Designing a minibinder against a VapC45 PIN-like domain protein

The starting design is a helical minibinder of 65 residues that lays its first and fourth helices against the target, a VapC45 PIN-like domain-containing protein. All structures and effects described here come from computation, not from experiment.

Target sequence: MSSRGNTSSTNKKSNPLSEPNYQQPLEFFLDRGLGKGVAAGLIELGWHIHRIVDHFPNDAQETTDETWIEFGLTRAWVPLCKDGRIKGRAVERAPLEKHAAVMFYLDNQQLTISAMIERVHSARSAIHHAVERGGPAAYAVTAQGIRRTWP

Starting binder sequence: MSELEEVFYEQVRKYGIEKPEEFLRQAKEEGLSEDELMEYLMEKRGLKEGPHASAMRVIIRRLLA

A model of the two together, with the target as the first chain:
Amino acid sequence: MSSRGNTSSTNKKSNPLSEPNYQQPLEFFLDRGLGKGVAAGLIELGWHIHRIVDHFPNDAQETTDETWIEFGLTRAWVPLCKDGRIKGRAVERAPLEKHAAVMFYLDNQQLTISAMIERVHSARSAIHHAVERGGPAAYAVTAQGIRRTWP
Amino acid sequence: MSELEEVFYEQVRKYGIEKPEEFLRQAKEEGLSEDELMEYLMEKRGLKEGPHASAMRVIIRRLLA
Repeated sequence: MSSRGNTSSTNKKSNPLSEPNYQQPLEFFLDRGLGKGVAAGLIELGWHIHRIVDHFPNDAQETTDETWIEFGLTRAWVPLCKDGRIKGRAVERAPLEKHAAVMFYLDNQQLTISAMIERVHSARSAIHHAVERGGPAAYAVTAQGIRRTWP
Repeated sequence: MSELEEVFYEQVRKYGIEKPEEFLRQAKEEGLSEDELMEYLMEKRGLKEGPHASAMRVIIRRLLA
């Protein structure tokens, strides 16, 4: 006979998400291609978002991918890009290798803003687990979750 | 104070280190290695594997170089 049989009714409910519980929350660094609409939508859904346009001169128009990825990774921000061109370029991938880090990008370049938000948010558990596994790696965010595309 | 030191101070504050400049100075005076400092942060301050630990290793390596 357990003395704790009815204590659960006094607990405050918490969100039942199955994501890993980090001591510090994951934070993401969005390239120019995702724009403020995607950033705002993800923030509304509880994501911690940083945008490269807020951290570099001239809306980051002349900032290389190597530069902003290194800047963000030093701050523990996970790169999130509109497309996957970075994975094909060794110089731009170097920060991922240096930090043993992962990055994410959308598999489809024809999504609306709302579809981009939904695609990324729907993959949140897979994204968090991939970050926990560590890198270096790049993942396409798909309608079904994520798919590692590099290495 | 360099940009890298500023990032280090901001990050270690998240782990309860209230005087990060003094903390770094003491680590350097004691000759702590990157591994020793990481071990302290992970075992005594709750720094967990993941992006924060990866970033901290890179920061510490550069600050102690």

On the binder's first helix, Glu3 forms a salt bridge with target Arg75, and Val7 rests against that arginine. Binder Lys14 and Tyr15 meet target Gln24, with Lys14 also pairing with target Glu27. On the fourth helix, Pro51 nestles among target Leu26, Ala76 and Val131, His52 touches target Gln24 and Ala76, and Ser54 hydrogen-bonds to the backbone of target His99. Binder Ala55, Val58 and Ile59 cover the surface around target Thr74 and His99, while binder Arg62 lies near target Lys98.

1. Is Y15H with V58A a good or a bad idea for binding? A bad one: predicted binding drops sharply. Binder Tyr15 leans on target Gln24, and binder Val58 on target Lys98 and His99, but the new design cannot be placed reliably. Both smaller side chains may give up useful packing, though their effects cannot be separated. The starting design stays.

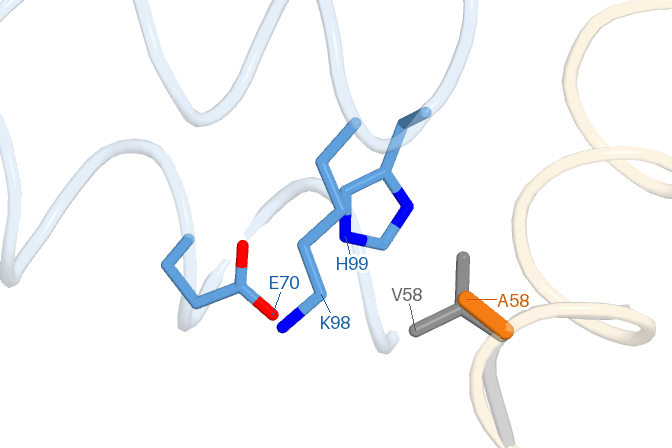
V58A, overlaid on the earlier design's pose, with the old side chain in gray, the new one in orange and target Glu70, Lys98 and His99 in blue. Only one of the repeated predictions is pictured each time, with dashes for its possible hydrogen bonds; only those that persist from model to model count as bonds in the text.

2. What is the likely effect of E3Y? A large loss in predicted binding. The first helix gives up its salt bridge to target Arg75, and no dependable binding arrangement emerges. The bulky ring may fit poorly here, so the lost charge need not be the cause. Glu3 is kept.

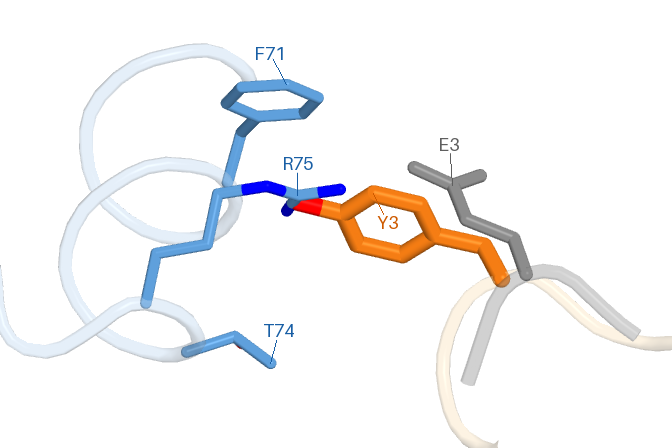
E3Y, overlaid on the earlier pose, beside target Phe71, Thr74 and Arg75.

3. Which way does affinity move with P51T and H52S? Steeply downward, by prediction. Binder Pro51 occupies a hydrophobic patch and His52 lies against target Gln24 and Ala76; after the replacements, the binder's position is uncertain. Small polar side chains probably cover this surface poorly, and neither is adopted.

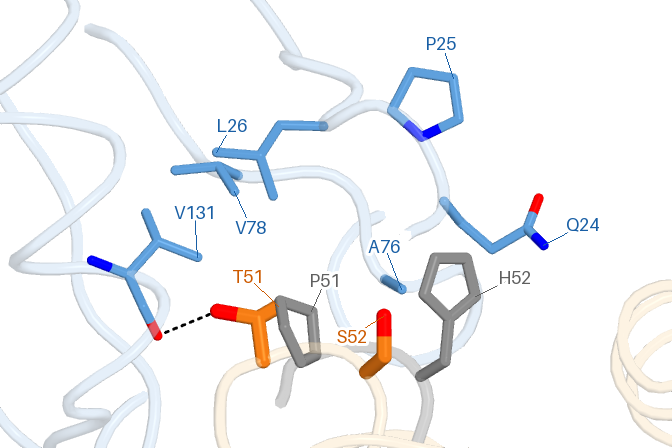
P51T and H52S with target Gln24, Pro25, Leu26, Ala76, Val78 and Val131.

4. Does the design with S54N and I59L hold the target as well as before? Yes, and it is predicted to hold better. Binder Asn54 keeps serine's hydrogen bond to the target His99 backbone, adds one to the Ala100 backbone and settles against His99. Binder Leu59 only grazes target Thr74, where isoleucine makes fuller contact. The amide's longer reach plausibly explains the gain, though neither replacement is tested alone. This becomes the best design so far.

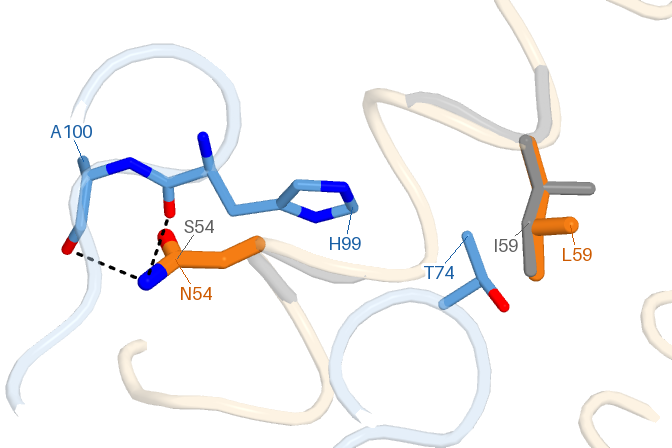
S54N and I59L with target Thr74, His99 and Ala100.

5. On this new background, do P51T and H52S favor or disfavor binding? They strongly disfavor it in the model. Binder Pro51 and His52 still cover the surface around target Ala76, and replacing them again leaves no trustworthy fit. Asn54 and Leu59 apparently cannot compensate, and the design is set aside.

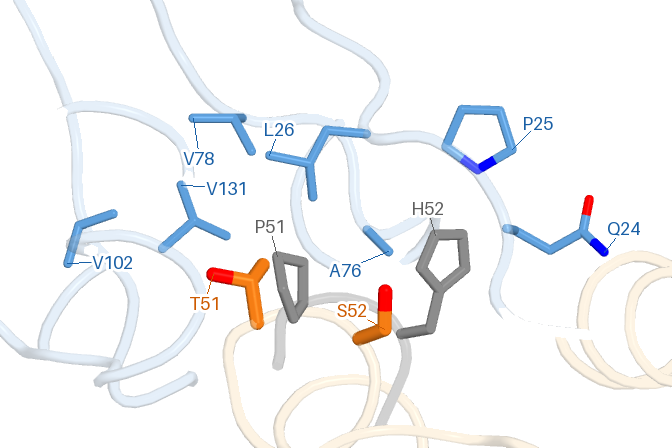
P51T and H52S among target Gln24, Leu26, Ala76, Val78, Val102 and Val131.

6. How do K14R and V58F look for binding? Unremarkable, with predicted binding about unchanged. Binder Arg14 keeps lysine's contacts and adds a hydrogen bond to target Gln24, while binder Phe58 spreads beyond target His99 to Thr74 and Lys98. However, binder Asn54 stops resting against target His99, and binder Arg62 loses a salt bridge it has to target Glu70 in the best design so far. Gains and losses may cancel, and neither replacement is retained.

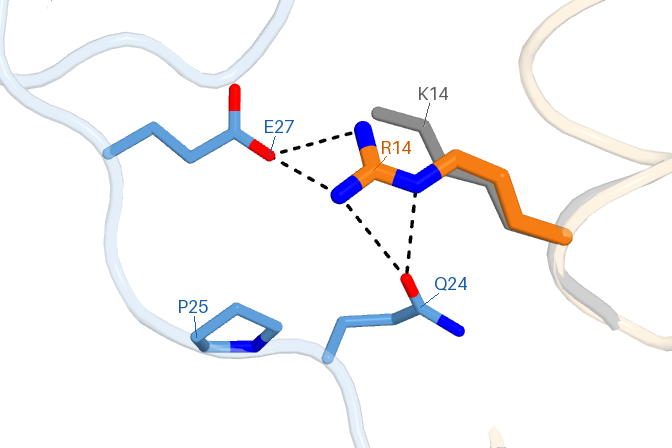
K14R, with the old binder overlaid on the new pose, beside target Gln24, Pro25 and Glu27.

7. Is R62E a good or a bad idea for binding? A good one: predicted affinity rises. On the fourth helix, Arg62 pairs with target Glu70 but sits near the positive target Lys98. Glutamate reverses this, pairing with Lys98 while lying near the negative Glu70. The result suggests that Lys98 is the more valuable partner. Glu62 joins the best design so far.

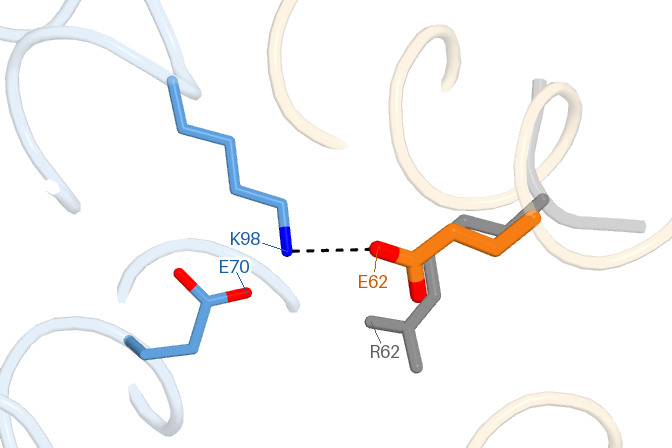
R62E with target Glu70 and Lys98.

8. What is the likely effect of L4K with H52Y? A gain in predicted binding. Binder position 4 makes no lasting target contact with either side chain. Binder Tyr52 keeps histidine's contacts with target Gln24 and Ala76 and adds a hydrogen bond to the target Pro25 backbone. Binder Gln11, Lys14 and Tyr15 also gain hydrogen bonds to Gln24. The longer, hydroxyl-tipped ring may help seat this target loop, although Lys4 could contribute indirectly. Both replacements are kept.

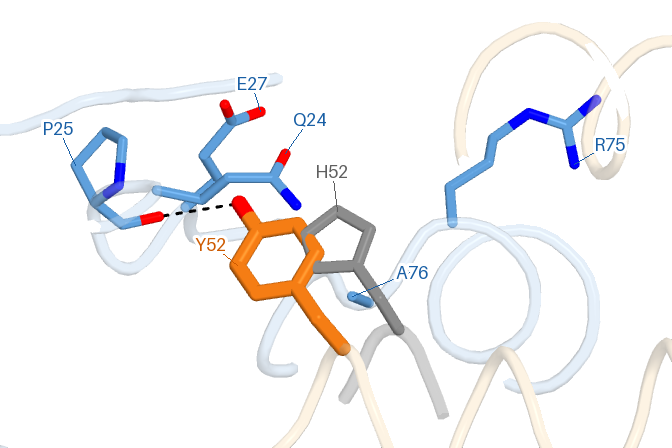
H52Y with target Gln24, Pro25, Glu27, Arg75 and Ala76.

9. Which way does affinity move with K14E and P51D? Far downward, according to the model. Beforehand, binder Lys14 hydrogen-bonds to target Gln24 and binder Pro51 touches target Leu26, Ala76 and Val131; afterward, no reliable contacts can be assigned. Burying aspartate in a hydrophobic patch is probably costly, and glutamate may repel target Glu27. Either could explain the loss, and both are dropped.

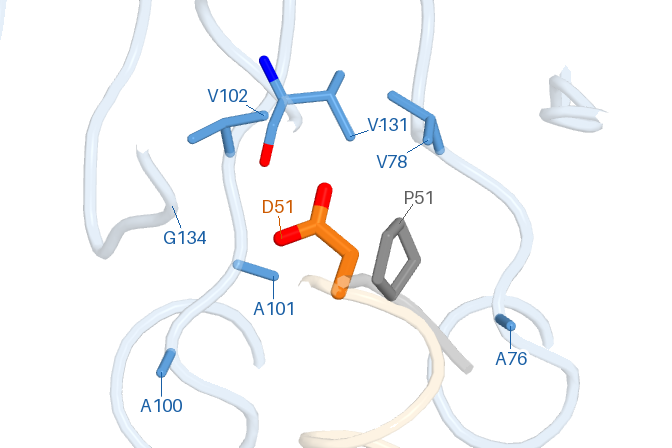
P51D, overlaid on the earlier pose, among target Ala76, Val78, Ala100, Ala101, Val102 and Val131.

10. Does the design with V7D and A55H hold on as well as before? No, it is predicted to hold far less well. Binder Val7 lies against target Arg75 and binder Ala55 against target Ala76, but the new design finds no convincing placement. Histidine may crowd a space suited to alanine, and aspartate may lose valine's nonpolar contact despite the nearby positive charge. Neither is kept.

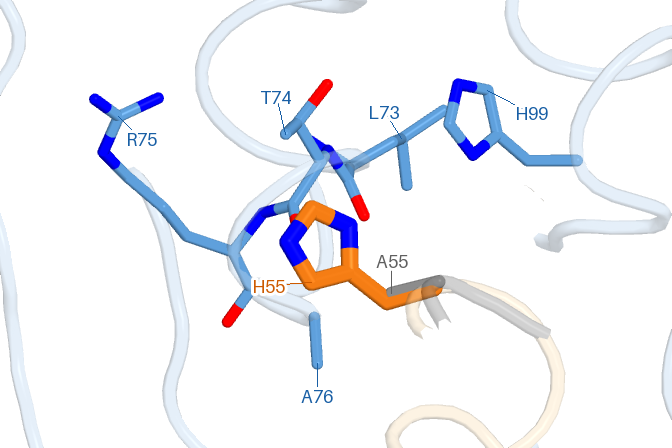
A55H, overlaid on the earlier pose, with target Leu73, Thr74, Arg75, Ala76 and His99.

11. Do Y52N and N54V favor or disfavor binding? They are predicted to disfavor it heavily, and the binder's placement becomes unclear. Asparagine lacks the ring and reach with which binder Tyr52 meets target Gln24, Pro25 and Ala76. Valine's side chain cannot reproduce the hydrogen bonds from binder Asn54 to the target backbone at His99 and Ala100. Both losses may matter, and the best design so far stands.

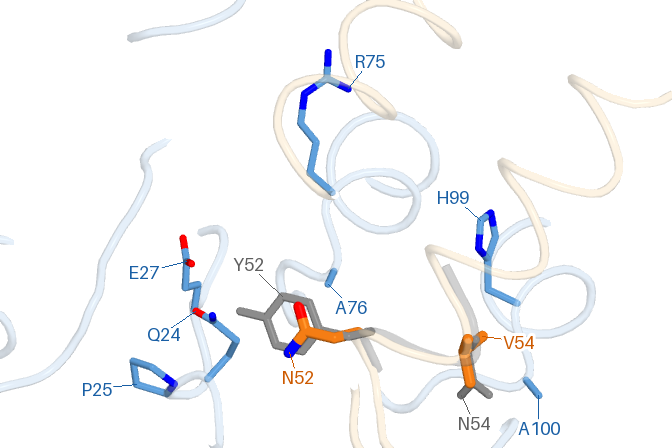
Y52N and N54V with target Gln24, Pro25, Ala76, His99 and Ala100.

12. How do V7A and Y15K look for binding? Very poor: modelled binding deteriorates greatly. On the first helix, Val7 touches target Arg75 and Tyr15 hydrogen-bonds to target Gln24. The new arrangement is too uncertain to interpret, but trimming the valine and removing the ring may together loosen this helix's footing. The pair is discarded.

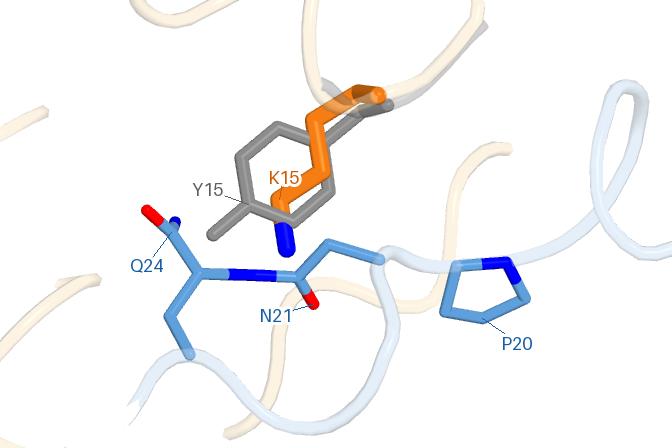
Y15K, overlaid on the earlier pose, near target Pro20, Asn21 and Gln24.

13. Is combining E29K, Y52S and I60V a good or a bad idea? A bad one: predicted binding drops. Binder positions 29, on the second helix, and 60, on the fourth, have no consistent target contact before or after. Binder Ser52 merely brushes target Ala76, losing tyrosine's contacts with target Gln24 and Pro25. The hydrogen bonds from binder Gln11, Lys14 and Tyr15 to Gln24 also vanish, supporting the idea that Tyr52 organizes this region. None of these replacements is kept.

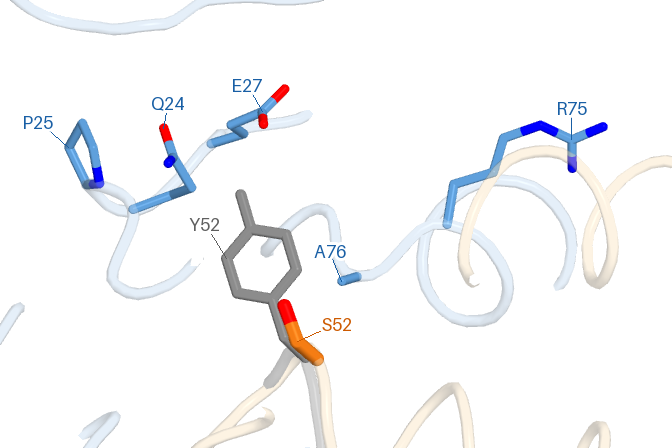
Y52S with target Gln24, Pro25, Glu27, Arg75 and Ala76.

14. What is the likely effect of E3Q? No real change in predicted binding. Binder Gln3 exchanges the salt bridge to target Arg75 for faint contact with target Phe71 and Arg75. The charge therefore seems dispensable, which points to size or shape as tyrosine's problem in design 2. With nothing gained, Glu3 stays.

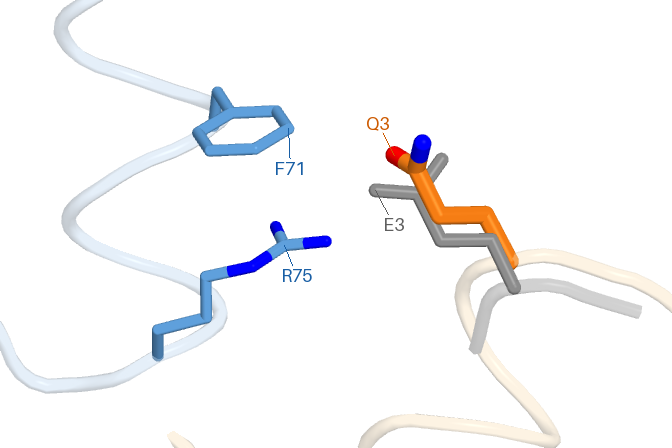
E3Q beside target Phe71 and Arg75.

15. Which way does affinity move with E6R, Q11L and K14R? Upward, by prediction. Binder position 6 has no regular target partner either way, and Leu11 trades glutamine's hydrogen bond to target Gln24 for light contact with target Thr74 and Arg75. Binder Arg14 keeps lysine's contacts, adding a backbone hydrogen bond to Gln24 and a salt bridge to target Glu27. Elsewhere, binder Pro51 reaches target Val78, binder Tyr52 hydrogen-bonds to Glu27, binder Tyr15 leans on Gln24 instead of hydrogen-bonding to it, and binder Glu62 is no longer close to target Glu70. Since K14R also appears in the neutral design 6, the gain may depend on its companions or background. All three enter the best design so far.

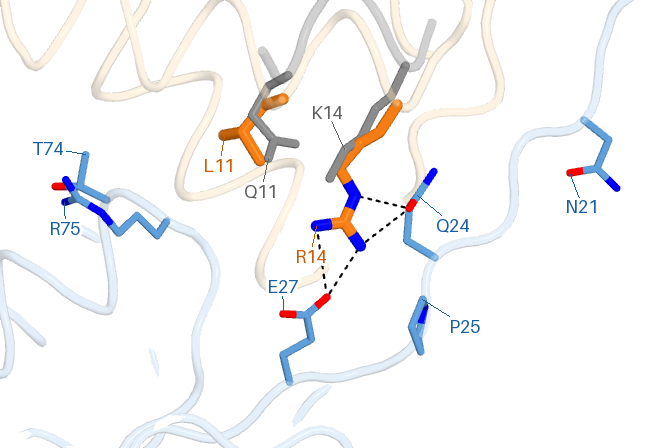
K14R and Q11L with target Asn21, Gln24, Pro25, Glu27, Thr74 and Arg75.

16. Does the design with R14K and Y15K hold on as well as before? No, it is expected to hold less well. Binder Lys14 only skims target Tyr22, Gln24 and Glu27, without arginine's hydrogen bonds or salt bridge. Binder Lys15 still touches Tyr22 and gains a hydrogen bond to its backbone, but loses tyrosine's contact with Gln24. Binder Pro51 also leaves target Val78, binder Tyr52 loses its bond to target Pro25, and binder Glu62 nears target Glu70 again, suggesting a wider shift in fit. Arg14 and Tyr15 remain.

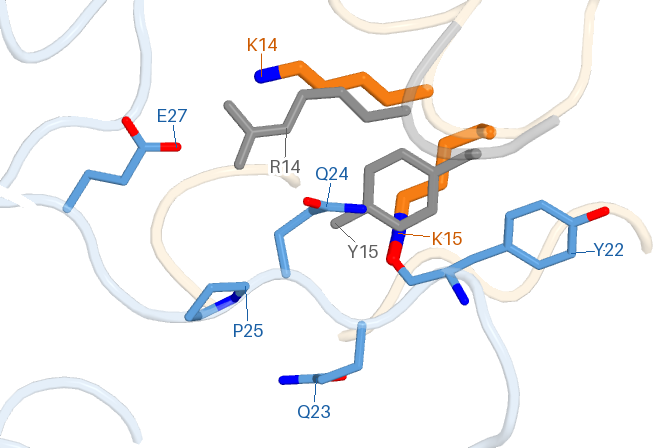
R14K and Y15K with target Tyr22, Gln23, Gln24, Pro25 and Glu27.

17. Do L11Y, K48N and N54F favor or disfavor binding? They strongly disfavor it in the prediction, leaving no credible docking position. Beforehand, binder Leu11 lightly meets target Thr74 and Arg75, Lys48 sits in a binder loop without a stable target partner, and binder Asn54 bonds to the target backbone at His99 and Ala100. Phenylalanine's side chain cannot make those hydrogen bonds, and either new ring might crowd the interface. The replacements are not adopted.

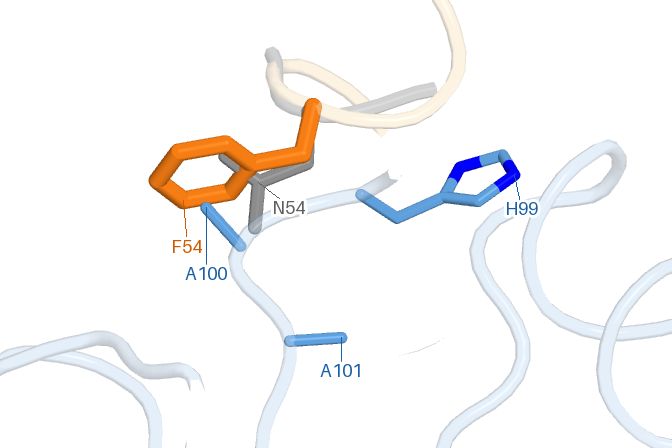
N54F, overlaid on the earlier pose, beside target His99, Ala100 and Ala101.

The best design overall is design 15, which carries L4K, E6R, Q11L, K14R, H52Y, S54N, I59L and R62E. It is predicted to bind far better than the starting design, and its interface is modelled with confidence.

Final binder sequence: MSEKERVFYELVRRYGIEKPEEFLRQAKEEGLSEDELMEYLMEKRGLKEGPYANAMRVLIRELLA

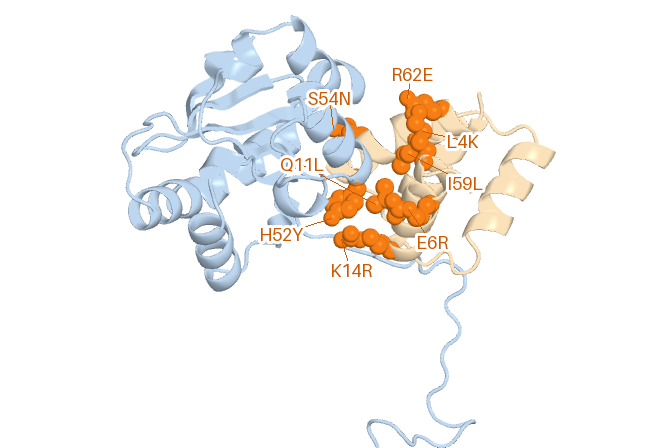
The whole final complex, with the target in pale blue, the binder in pale orange and the side chains that differ from the start as orange spheres.

On the binder's fourth helix, the predictions favor compact, nonpolar Pro51 against target Leu26, Ala76, Val78 and Val131. Beside it they favor Tyr52, which offers a ring to target Gln24 and Ala76 and hydrogen bonds to target Pro25 and Glu27. Binder position 54 suits an amide that reaches the target backbone at His99 and Ala100, and position 62 suits an acid facing target Lys98. Small Ala55 and nonpolar Val58 and Leu59 complete this binder face.

On the first helix, they favor Val7 against target Thr74 and Arg75, Arg14 spanning target Gln24 and Glu27, and aromatic Tyr15 against target Tyr22 and Gln24. Binder position 3 accepts glutamate or glutamine, but not tyrosine. The predictions also argue against polar or charged residues at binder position 51, small polar ones at 52, hydrophobic ones at 54, bulk at 55, an acid at 14, and giving up Val7 or Tyr15. These last warnings come from replacements made in combination, so each is less certain for its own position.